An isoleucine on a target loop, nestled among binder side chains, is the landmark of this site on a PD-(D/E)XK motif protein from Bacteroidales. Nearby strands offer a mix of hydrophobic and basic side chains, and the binder is a helical minibinder of 94 residues. All structures and outcomes here are model predictions, so experiments might show different effects on binding.

Target sequence: MKTTMSMENKYHIIELWSSLKSLATIGVVKKLYDASLPIQVYATYSYPDDIVGIAVSFSKEFKIDISSLSNLSELRIRQLLDASMPGQKMLHVQLMRNENQRVFAALCEDLITTLKPLSSTKEMAQEVVNQLHRWKDLFGKIKFEGLSKEEQQGLYGELVFLRKLLNRSSNDTYVSTLQLWTGVEKTNKDFQGDNWAVEVKTTSTNNAQFITINGERQLDNSLVAHLFVYHLVLEVSKTNGESLPMIVSEIKALLSGNVPALCIFEEKLIEAKYISCHEFLYAERFYKKRSEKYYKVLADFPRIMENDLRNGVSNVVYVISIGMCDEHLVPEGVLFNTIK

Starting binder: MNVKEAKKNNKKLMKLLKKSSPEGYKILKKIEKVLDKLDGVDEEEDPKEYIKYHHELMELVYEFEALYLENEEKFSKKEKDQAEKFIGLPAMKD

Modelled complex:
Amino acid sequence: MKTTMSMENKYHIIELWSSLKSLATIGVVKKLYDASLPIQVYATYSYPDDIVGIAVSFSKEFKIDISSLSNLSELRIRQLLDASMPGQKMLHVQLMRNENQRVFAALCEDLITTLKPLSSTKEMAQEVVNQLHRWKDLFGKIKFEGLSKEEQQGLYGELVFLRKLLNRSSNDTYVSTLQLWTGVEKTNKDFQGDNWAVEVKTTSTNNAQFITINGERQLDNSLVAHLFVYHLVLEVSKTNGESLPMIVSEIKALLSGNVPALCIFEEKLIEAKYISCHEFLYAERFYKKRSEKYYKVLADFPRIMENDLRNGVSNVVYVISIGMCDEHLVPEGVLFNTIK
Amino acid sequence: MNVKEAKKNNKKLMKLLKKSSPEGYKILKKIEKVLDKLDGVDEEEDPKEYIKYHHELMELVYEFEALYLENEEKFSKKEKDQAEKFIGLPAMKD
């Protein structure tokens, strides 16, 4: 089943948290997630601080070391006795920021899913610990709350351009085509070849006249013979168009017959800080293409370059009026014939 | 929760842990102060204060419980028995 979740679709654990919250019992209350699981997994809720959690119960004799997990700023992880099950203790994970509840629910549901094929409570307890270490590693690099709306829109624009490249490619060149996508690395142009680069600039219809340039090197063509700007104007909608998870899924489907290419794409998504537990956050924001234009960056293109700056000035963020750049427009064919 | 029973058990545990677990003893002293405040608060007349101190108590007991479980090997059987009895008084409810 594709998790095609509507606005009202909810994770089971969220339903349990709501039920526990309605009790208004001071302190922490808990409820079994699923009585059919061989290991006891509980949804937990703490009143009045409004803190949701998950607890997994296992034998007191199973030794675990959670000392390295204390650095997860969004989560509080503790061992507690399980008074309802003599001889048991619980690994209790609490979400400290309520606004991140949906992300936490996705993580909890994924964790529970990894337990289901396991055959022993010892394996299950170890897998919980393994998953918490994975969460620590992941959220040391990626924001717990996911991509901002600006980051989502920018990534969508890069994926639109990547899809154009892949559609002009073939199965035996997908790997090399994906390697042209370098925008996931902070210091590079969005797409780069030997003598060319492309910067993707995505704007909404409300702000289509201006683009933001994030640094004095972004429009610097001193090291490449051909620098282009791809300007994509998007209408944002709650109901119609293509969402970020949809374009990700489409590209994965295109690459499905080429395992090396699919692996590279998935690695680049992680570098862009796009991960599956955040997808539901992006699923209700849809983009419609309103226009797309291609510009070649030549000497008279409106820009600030590093050589324009006084010594000691750097990291310049500025806005250009892209609507005043019509003399720099090139046909799509010019760009794609150049970067071929 | 029976505040008088909790105070009695807290006092016994403080006595046992004073030398063997200075960190645990510190938490139990904080618990004693909160229990004294709870004993002086009427839930019907002062519901906000009751909720405040009851919640503070629960968090301190969980803090002690976590410390106990992380250092379980360092405690004698008598200390373990008394600690687990104390912890169970305000335990997480089903």
């Amino acid at each position: 089943m594709k998790t095609t979740m509507s606005m009202e679709n909810k994770y089971h654990i969220i339903e349990l948290w709501s039920s526990l919250k309605s009790l208004a019992t001071i302190g922490v209350v808990k409820k079994l997630y699923d009585a059919s699981l061989p290991i006891q997994v509980y949804a937990t809720y703490s009143y009045p601080d409004d803190i949701v959690g998950i607890a997994v119960s296992f034998s007191k004799e199973f030794k675990i070391d959670i000392s390295s997990l204390s650095n997860l700023s969004e989560l509080r992880i503790r061992q507690l006795l399980d008074a309802s099950m003599p001889g048991q203790k619980m690994l209790h994970v609490q979400l400290m920021r309520n606004e991140n509840q949906r992300v936490f629910a996705a993580l909890c549901e994924d964790l529970i899913t990894t337990l289901k094929p396991l055959s022993s409570t010892k394996e299950m307890a170890q897998e919980v610990v393994n998953q918490l270490h994975r969460w620590k590693d992941l959220f040391g690099k990626i924001k717990f709350e996911g991509l901002s709306k600006e980051e989502q829109q920018g990534l969508y624009g890069e994926l639109v351009f990547l899809r154009k490249l892949l559609n002009r490619s073939s199965n035996d060149t997908y790997v090399s085509t994906l390697q042209l996508w370098t925008g996931v690395e902070k210091t590079n142009k969005d797409f780069q070849g030997d003598n060319w680069a492309v910067e993707v600039k995505t704007t909404s219809t409300n702000n289509a006249q201006f683009i933001t340039i994030n640094g004095e090197r972004q429009l610097d063509n001193s090291l490449v013979a051909h620098l282009f700007v791809y300007h994509l104007v998007l209408e944002v909608s709650k109901t119609n168009g293509e969402s970020l998870p949809m374009i990700v899924s489409e590209i994965k489907a295109l690459l499905s017959g080429n395992v090396p290419a699919l692996c590279i794409f998935e690695e680049k998504l992680i570098e862009a800080k796009y991960i599956s537990c955040h997808e539901f956050l992006y699923a209700e924001r849809f983009y419609k293409k309103r226009s797309e234009k291609y510009y070649k960056v030549l000497a008279d293109f409106p820009r600030i370059m590093e050589n324009d700056l006084r010594n000691g000035v750097s990291n310049v963020v500025y806005v250009i009026s892209i609507g005043m750049c019509d003399e720099h427009l090139v046909p799509e064919g010019v760009l794609f014939n150049t970067i071929k | 929760m029976n505040v008088k029973e909790a105070k009695k058990n807290n006092k016994k545990l403080m006595k046992l842990l004073k030398k063997s677990s200075p960190e645990g003893y510190k938490i139990l002293k904080k618990i004693e102060k909160v229990l004294d405040k709870l004993d002086g608060v009427d839930e019907e007349e002062d519901p906000k204060e009751y909720i405040k101190y009851h919640h503070e108590l629960m968090e301190l007991v969980y803090e002690f419980e976590a410390l106990y479980l992380e250092n379980e090997e360092k405690f004698s059987k008598k200390e373990k028995d008394q600690a687990e009895k104390f912890i169970g008084l305000p335990a997480m409810k089903d």

At the start, binder helix 3 runs from the target's Ile26 loop to the strand carrying Arg76, Arg78, Leu80 and Leu81. Helix 4 reaches target Lys60 and Leu81, and the binder's tail pairs with the backbone of target Val28 and Lys30. Each round is compared with the parent, the best design so far.

Round 1 makes the replacement E59I in helix 3 and ranks far lower than the parent. Binder Glu59 forms salt bridges with target Arg76 and Arg78, despite lying near the like charge of Asp49. With isoleucine, the binder cannot be placed reliably. The attraction to the arginines probably outweighs that repulsion, and a hydrophobic side chain cannot supply it.

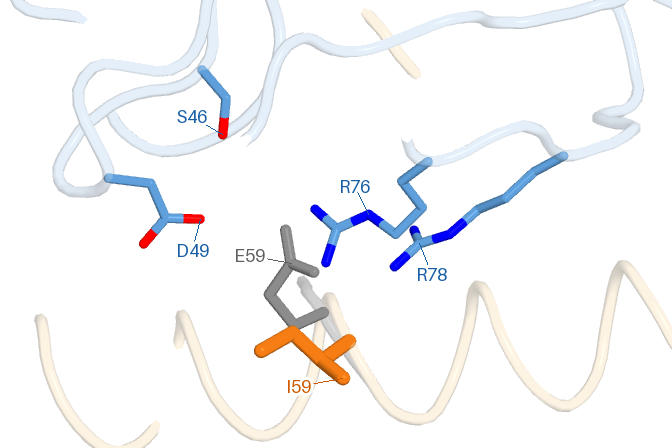
E59I beside target Ser46, Asp49, Arg76 and Arg78, with the old side chain gray, the new one orange and target residues blue. Dashes in these pictures mark polar contacts in a single prediction; the text counts only contacts that most of the models share.

In round 2, E65F underperforms in silico. Glu65, in binder helix 3, rests against target Leu80 and hydrogen-bonds to the backbone of Leu81. Phenylalanine touches both leucines but cannot make that bond, which suggests that the polar contact is worth more than added hydrophobic surface.

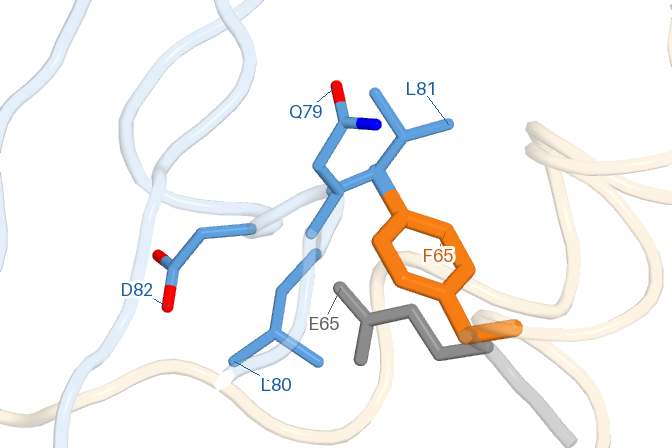
E65F with target Gln79, Leu80, Leu81 and Asp82.

Round 3 tries E65R, which ranks lower. Arginine only grazes target Leu81, giving up the backbone bond and the Leu80 contact. Binder Tyr62 gains contact with target His92, and Tyr68 with Leu81, but binder Glu84 and Ile87 leave Leu81, and Glu84 loses its salt bridge to target Lys60. The cost may therefore extend to helix 4.

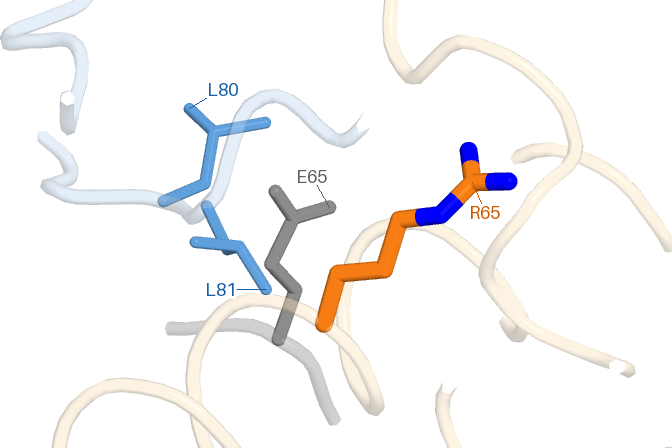
E65R with target Leu80 and Leu81.

D94S, at the binder's C terminus, outperforms the parent in silico in round 4 and is carried forward. Asp94 forms a salt bridge with target Lys30, whereas serine hydrogen-bonds to the backbone of target Ile26 and Val28. A small polar residue may seat the tail better, even though binder Met92 loses its contacts with target Val28, Lys30 and Met90 in this model.

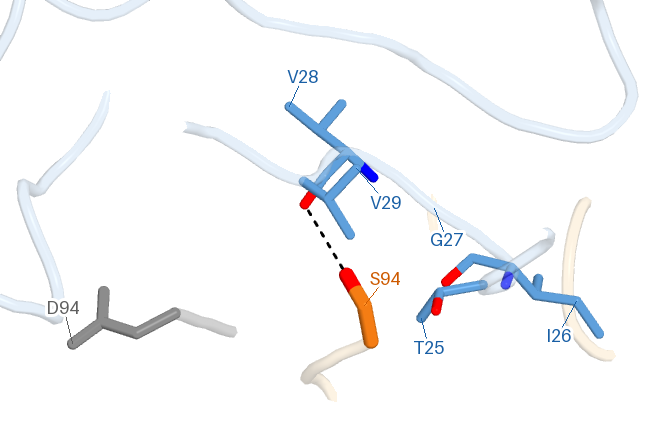
D94S with target Thr25, Ile26, Gly27, Val28 and Val29, the old binder laid onto the new pose.

Round 5 introduces P47R, early in helix 3; it ranks higher and becomes the parent. Proline has no lasting target contact, while arginine hydrogen-bonds to the backbone of target Ala24 and lies against Ile26. The pose shifts, bringing binder Glu43 onto Ile26 and taking binder His55 away from target Pro48 and Asp49. The gain could come from the new contacts, the shift or the removal of proline's backbone constraint.

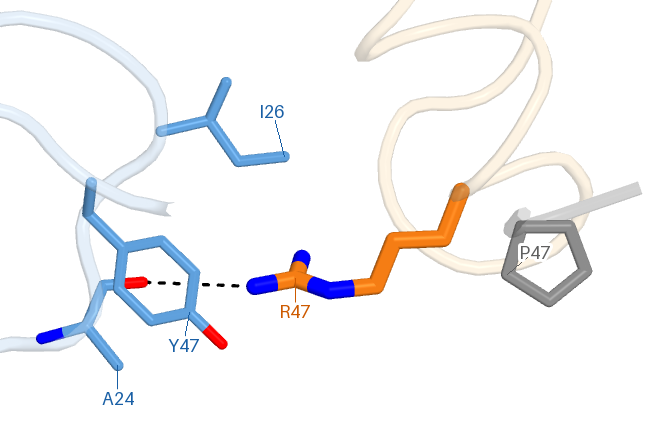
P47R with target Ala24, Ile26 and Tyr47.

With H55K in round 6, the ranking is essentially unchanged and the parent stays. His55 in helix 3 no longer engages the target, and lysine adds a salt bridge to target Asp49. Such a pair may gain little over leaving both charges in water.

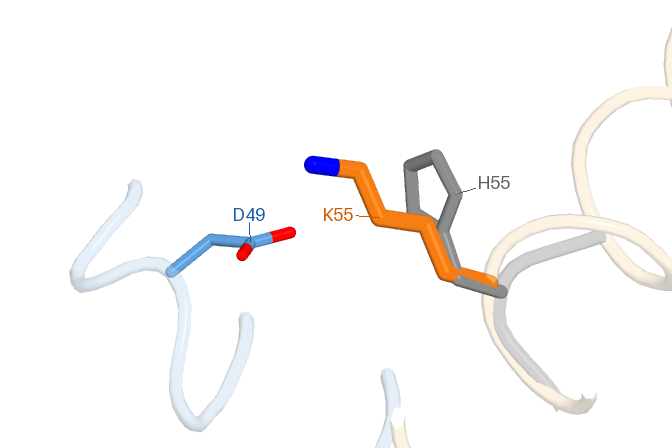
H55K with target Asp49.

Round 7 tests E65W, and the variant underperforms in silico. Tryptophan stays against target Leu80, and binder Met92 picks up target Thr44, but the bond to the Leu81 backbone disappears. Phenylalanine, arginine and tryptophan all lose this bond, making it the likeliest shared reason for their lower rankings.

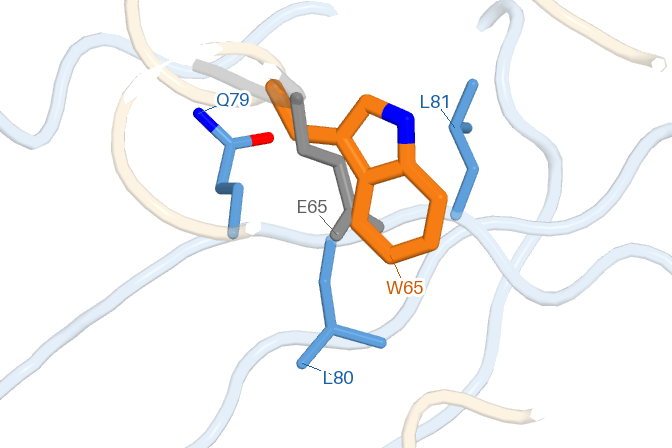
E65W with target Gln79, Leu80 and Leu81.

The helix 2 replacement I31A ranks lower in round 8. Neither side chain makes steady contact with the target, so the interface does not explain the result. The smaller alanine may weaken the binder's own packing.

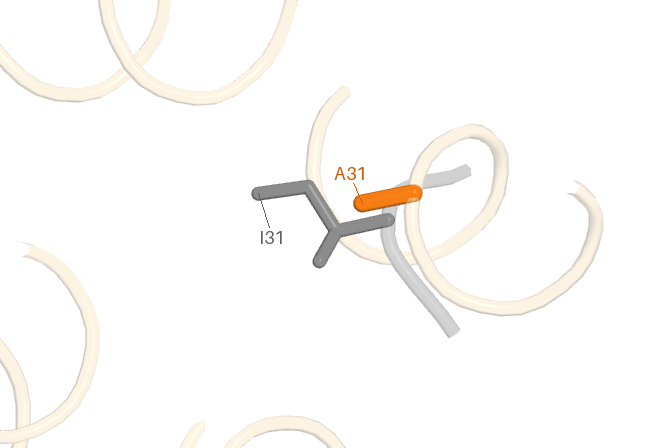
I31A, with no target residue close enough to be drawn.

Round 9 combines E43F+E59D+L69A and underperforms by a wide margin in silico. In the parent, loop residue Glu43 touches target Ile26, Glu59 pairs with target Arg78, and Leu69 in helix 3 covers target Gln79, Leu80 and Leu81. The variant has no dependable predicted pose. A shorter acid and a smaller hydrophobic residue could both loosen the modelled grip on the strand, but no single replacement can be blamed.

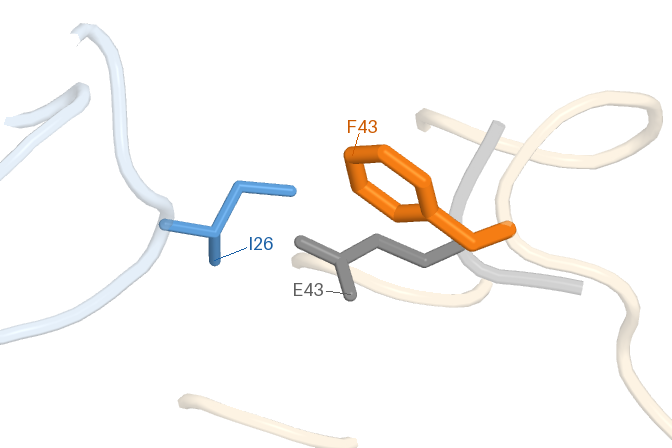
E43F with target Ile26, the variant laid onto the parent's pose.

In round 10, K93R ranks about level with the parent and is not kept. Both tail residues make the same backbone-to-backbone hydrogen bonds with target Val28 and Lys30. Because the main chain does the work, either basic side chain seems acceptable.

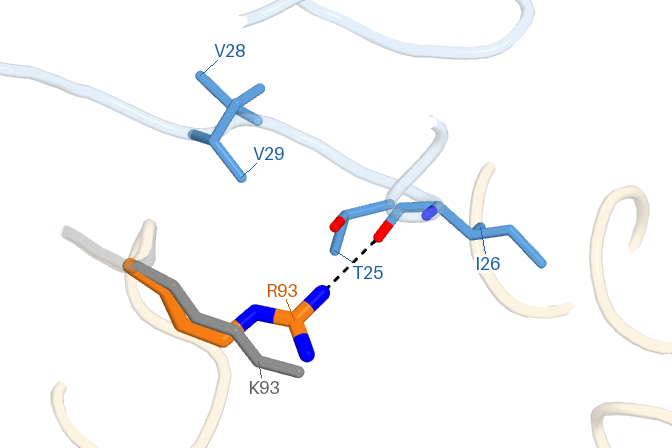
K93R with target Thr25, Ile26, Val28 and Val29.

Round 11 changes helix 4 with K77Q+I87L+P90T, which outperforms the parent in silico and is carried forward whole. Binder Leu87 sits against target Leu81, as isoleucine does, while positions 77 and 90 have no persistent target contact before or after. The contacts thus give no clear explanation. Leucine's shape or a more regular helix without proline might help, but the effects cannot be separated.

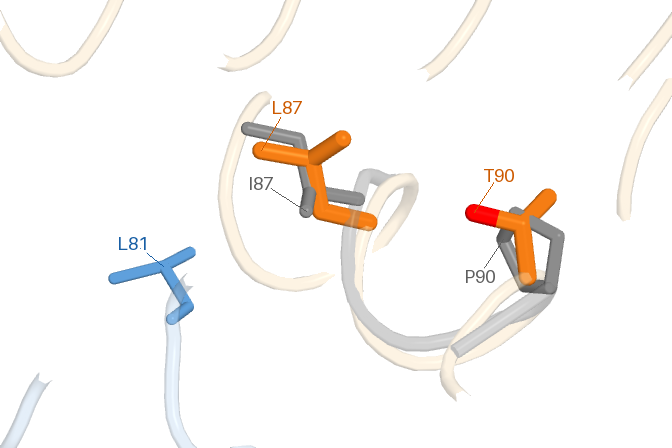
I87L and P90T with target Leu81.

R47G makes no appreciable difference to the ranking in round 12, and the parent keeps arginine. Glycine gives up both the bond to target Ala24 and the contact with Ile26, so these interactions appear dispensable.

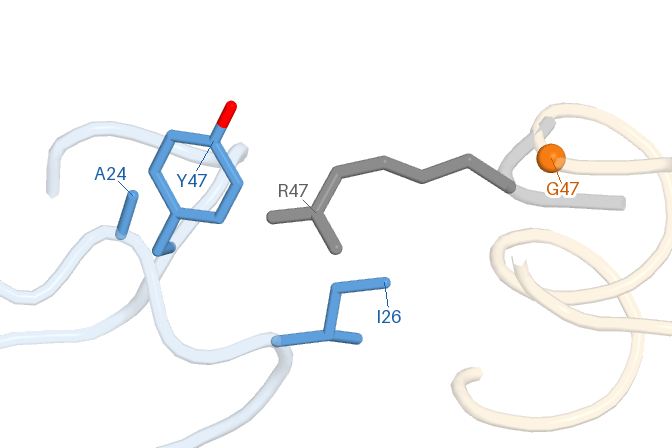
R47G with target Ala24, Ile26 and Tyr47.

Round 13 tries R47V, which roughly ties with the parent and is not adopted. Valine lacks the bond to target Ala24 and only brushes Ile26. Since arginine, glycine and valine fare alike, the gain in round 5 may owe more to losing proline than to adding arginine.

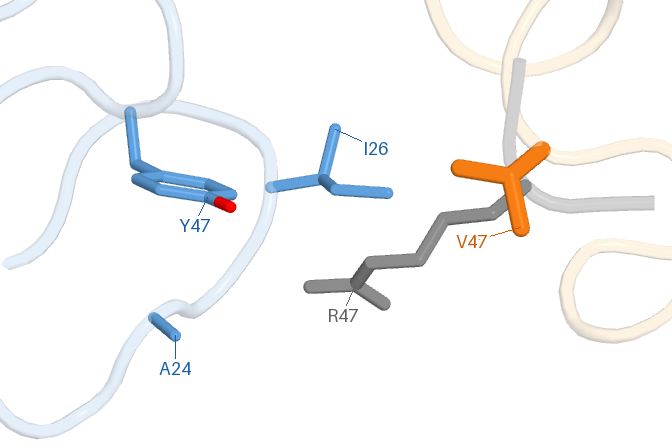
R47V with target Ala24, Ile26 and Tyr47.

In round 14, E70Q+E72D+E84M ranks lower. In helix 3, position 70 stays off the target and Asp72 preserves the salt bridge to target Lys60. In helix 4, Met84 still meets target Leu81 but cannot pair with Lys60 as glutamate does, while binder Tyr68 gains contact with Leu81. The lost charge pair is a plausible cause, although no variant isolates it.

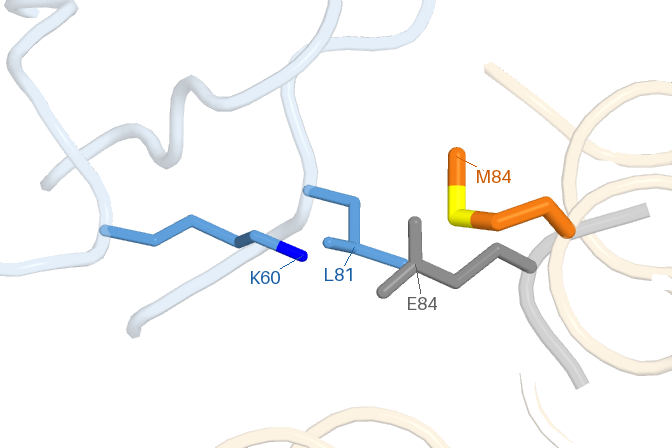
E84M with target Lys60 and Leu81.

Round 15 makes the loop replacement E43M, which underperforms in silico. Methionine lies against target Ile26 just as glutamate does, and binder Arg47 loses its bond to target Ala24. That bond appears dispensable in rounds 12 and 13, so the contacts leave this result largely unexplained.

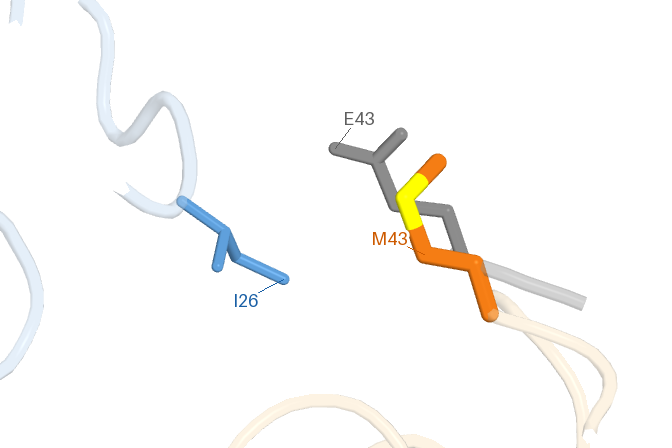
E43M with target Ile26.

The best design is the one from round 11, carrying P47R+K77Q+I87L+P90T+D94S. It ranks far higher than the start, and its interface is predicted with confidence. In its model, binder Ser94 hydrogen-bonds to target Lys30, and binder Met92 lies among target Val28, Lys30, Met90 and His92, so the tail's contacts differ from those seen in round 4.

Final binder: MNVKEAKKNNKKLMKLLKKSSPEGYKILKKIEKVLDKLDGVDEEEDRKEYIKYHHELMELVYEFEALYLENEEKFSQKEKDQAEKFLGLTAMKS

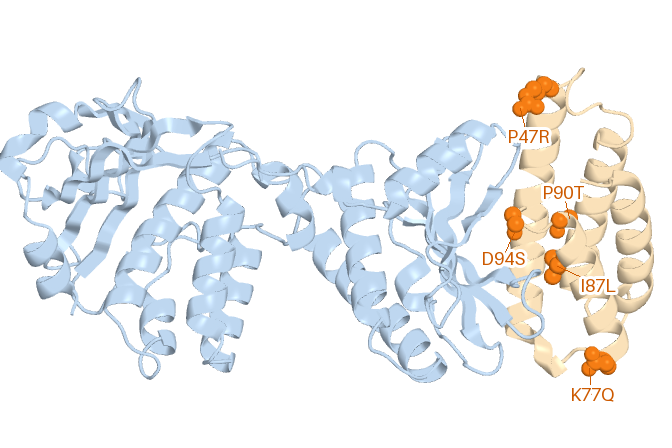
The final complex, with the target pale blue, the binder pale orange and side chains that differ from the start as orange spheres.

Against this target, the predictions favor acids facing its basic residues: binder Glu59 at Arg78, and Glu72 and Glu84 at Lys60. They also favor glutamate at binder position 65, where it can bond to the target's Leu81 backbone. Aromatic and aliphatic side chains supply the modelled packing, though most are not tested individually. Binder Tyr50, Ile51 and His54 surround target Ile26, while binder Tyr62, Leu69 and Leu87 cover the strand from Arg78 to Leu81.

In the binder's tail, the favored arrangement has hydrophobic Met92, backbone pairing at position 93 and a small polar serine at 94. Position 47 accepts arginine, glycine or valine, with proline disfavored. The predictions argue against replacing Glu43 or Glu59 with the hydrophobic residues tried, putting an aromatic or basic side chain at 65, or trimming Ile31 to alanine.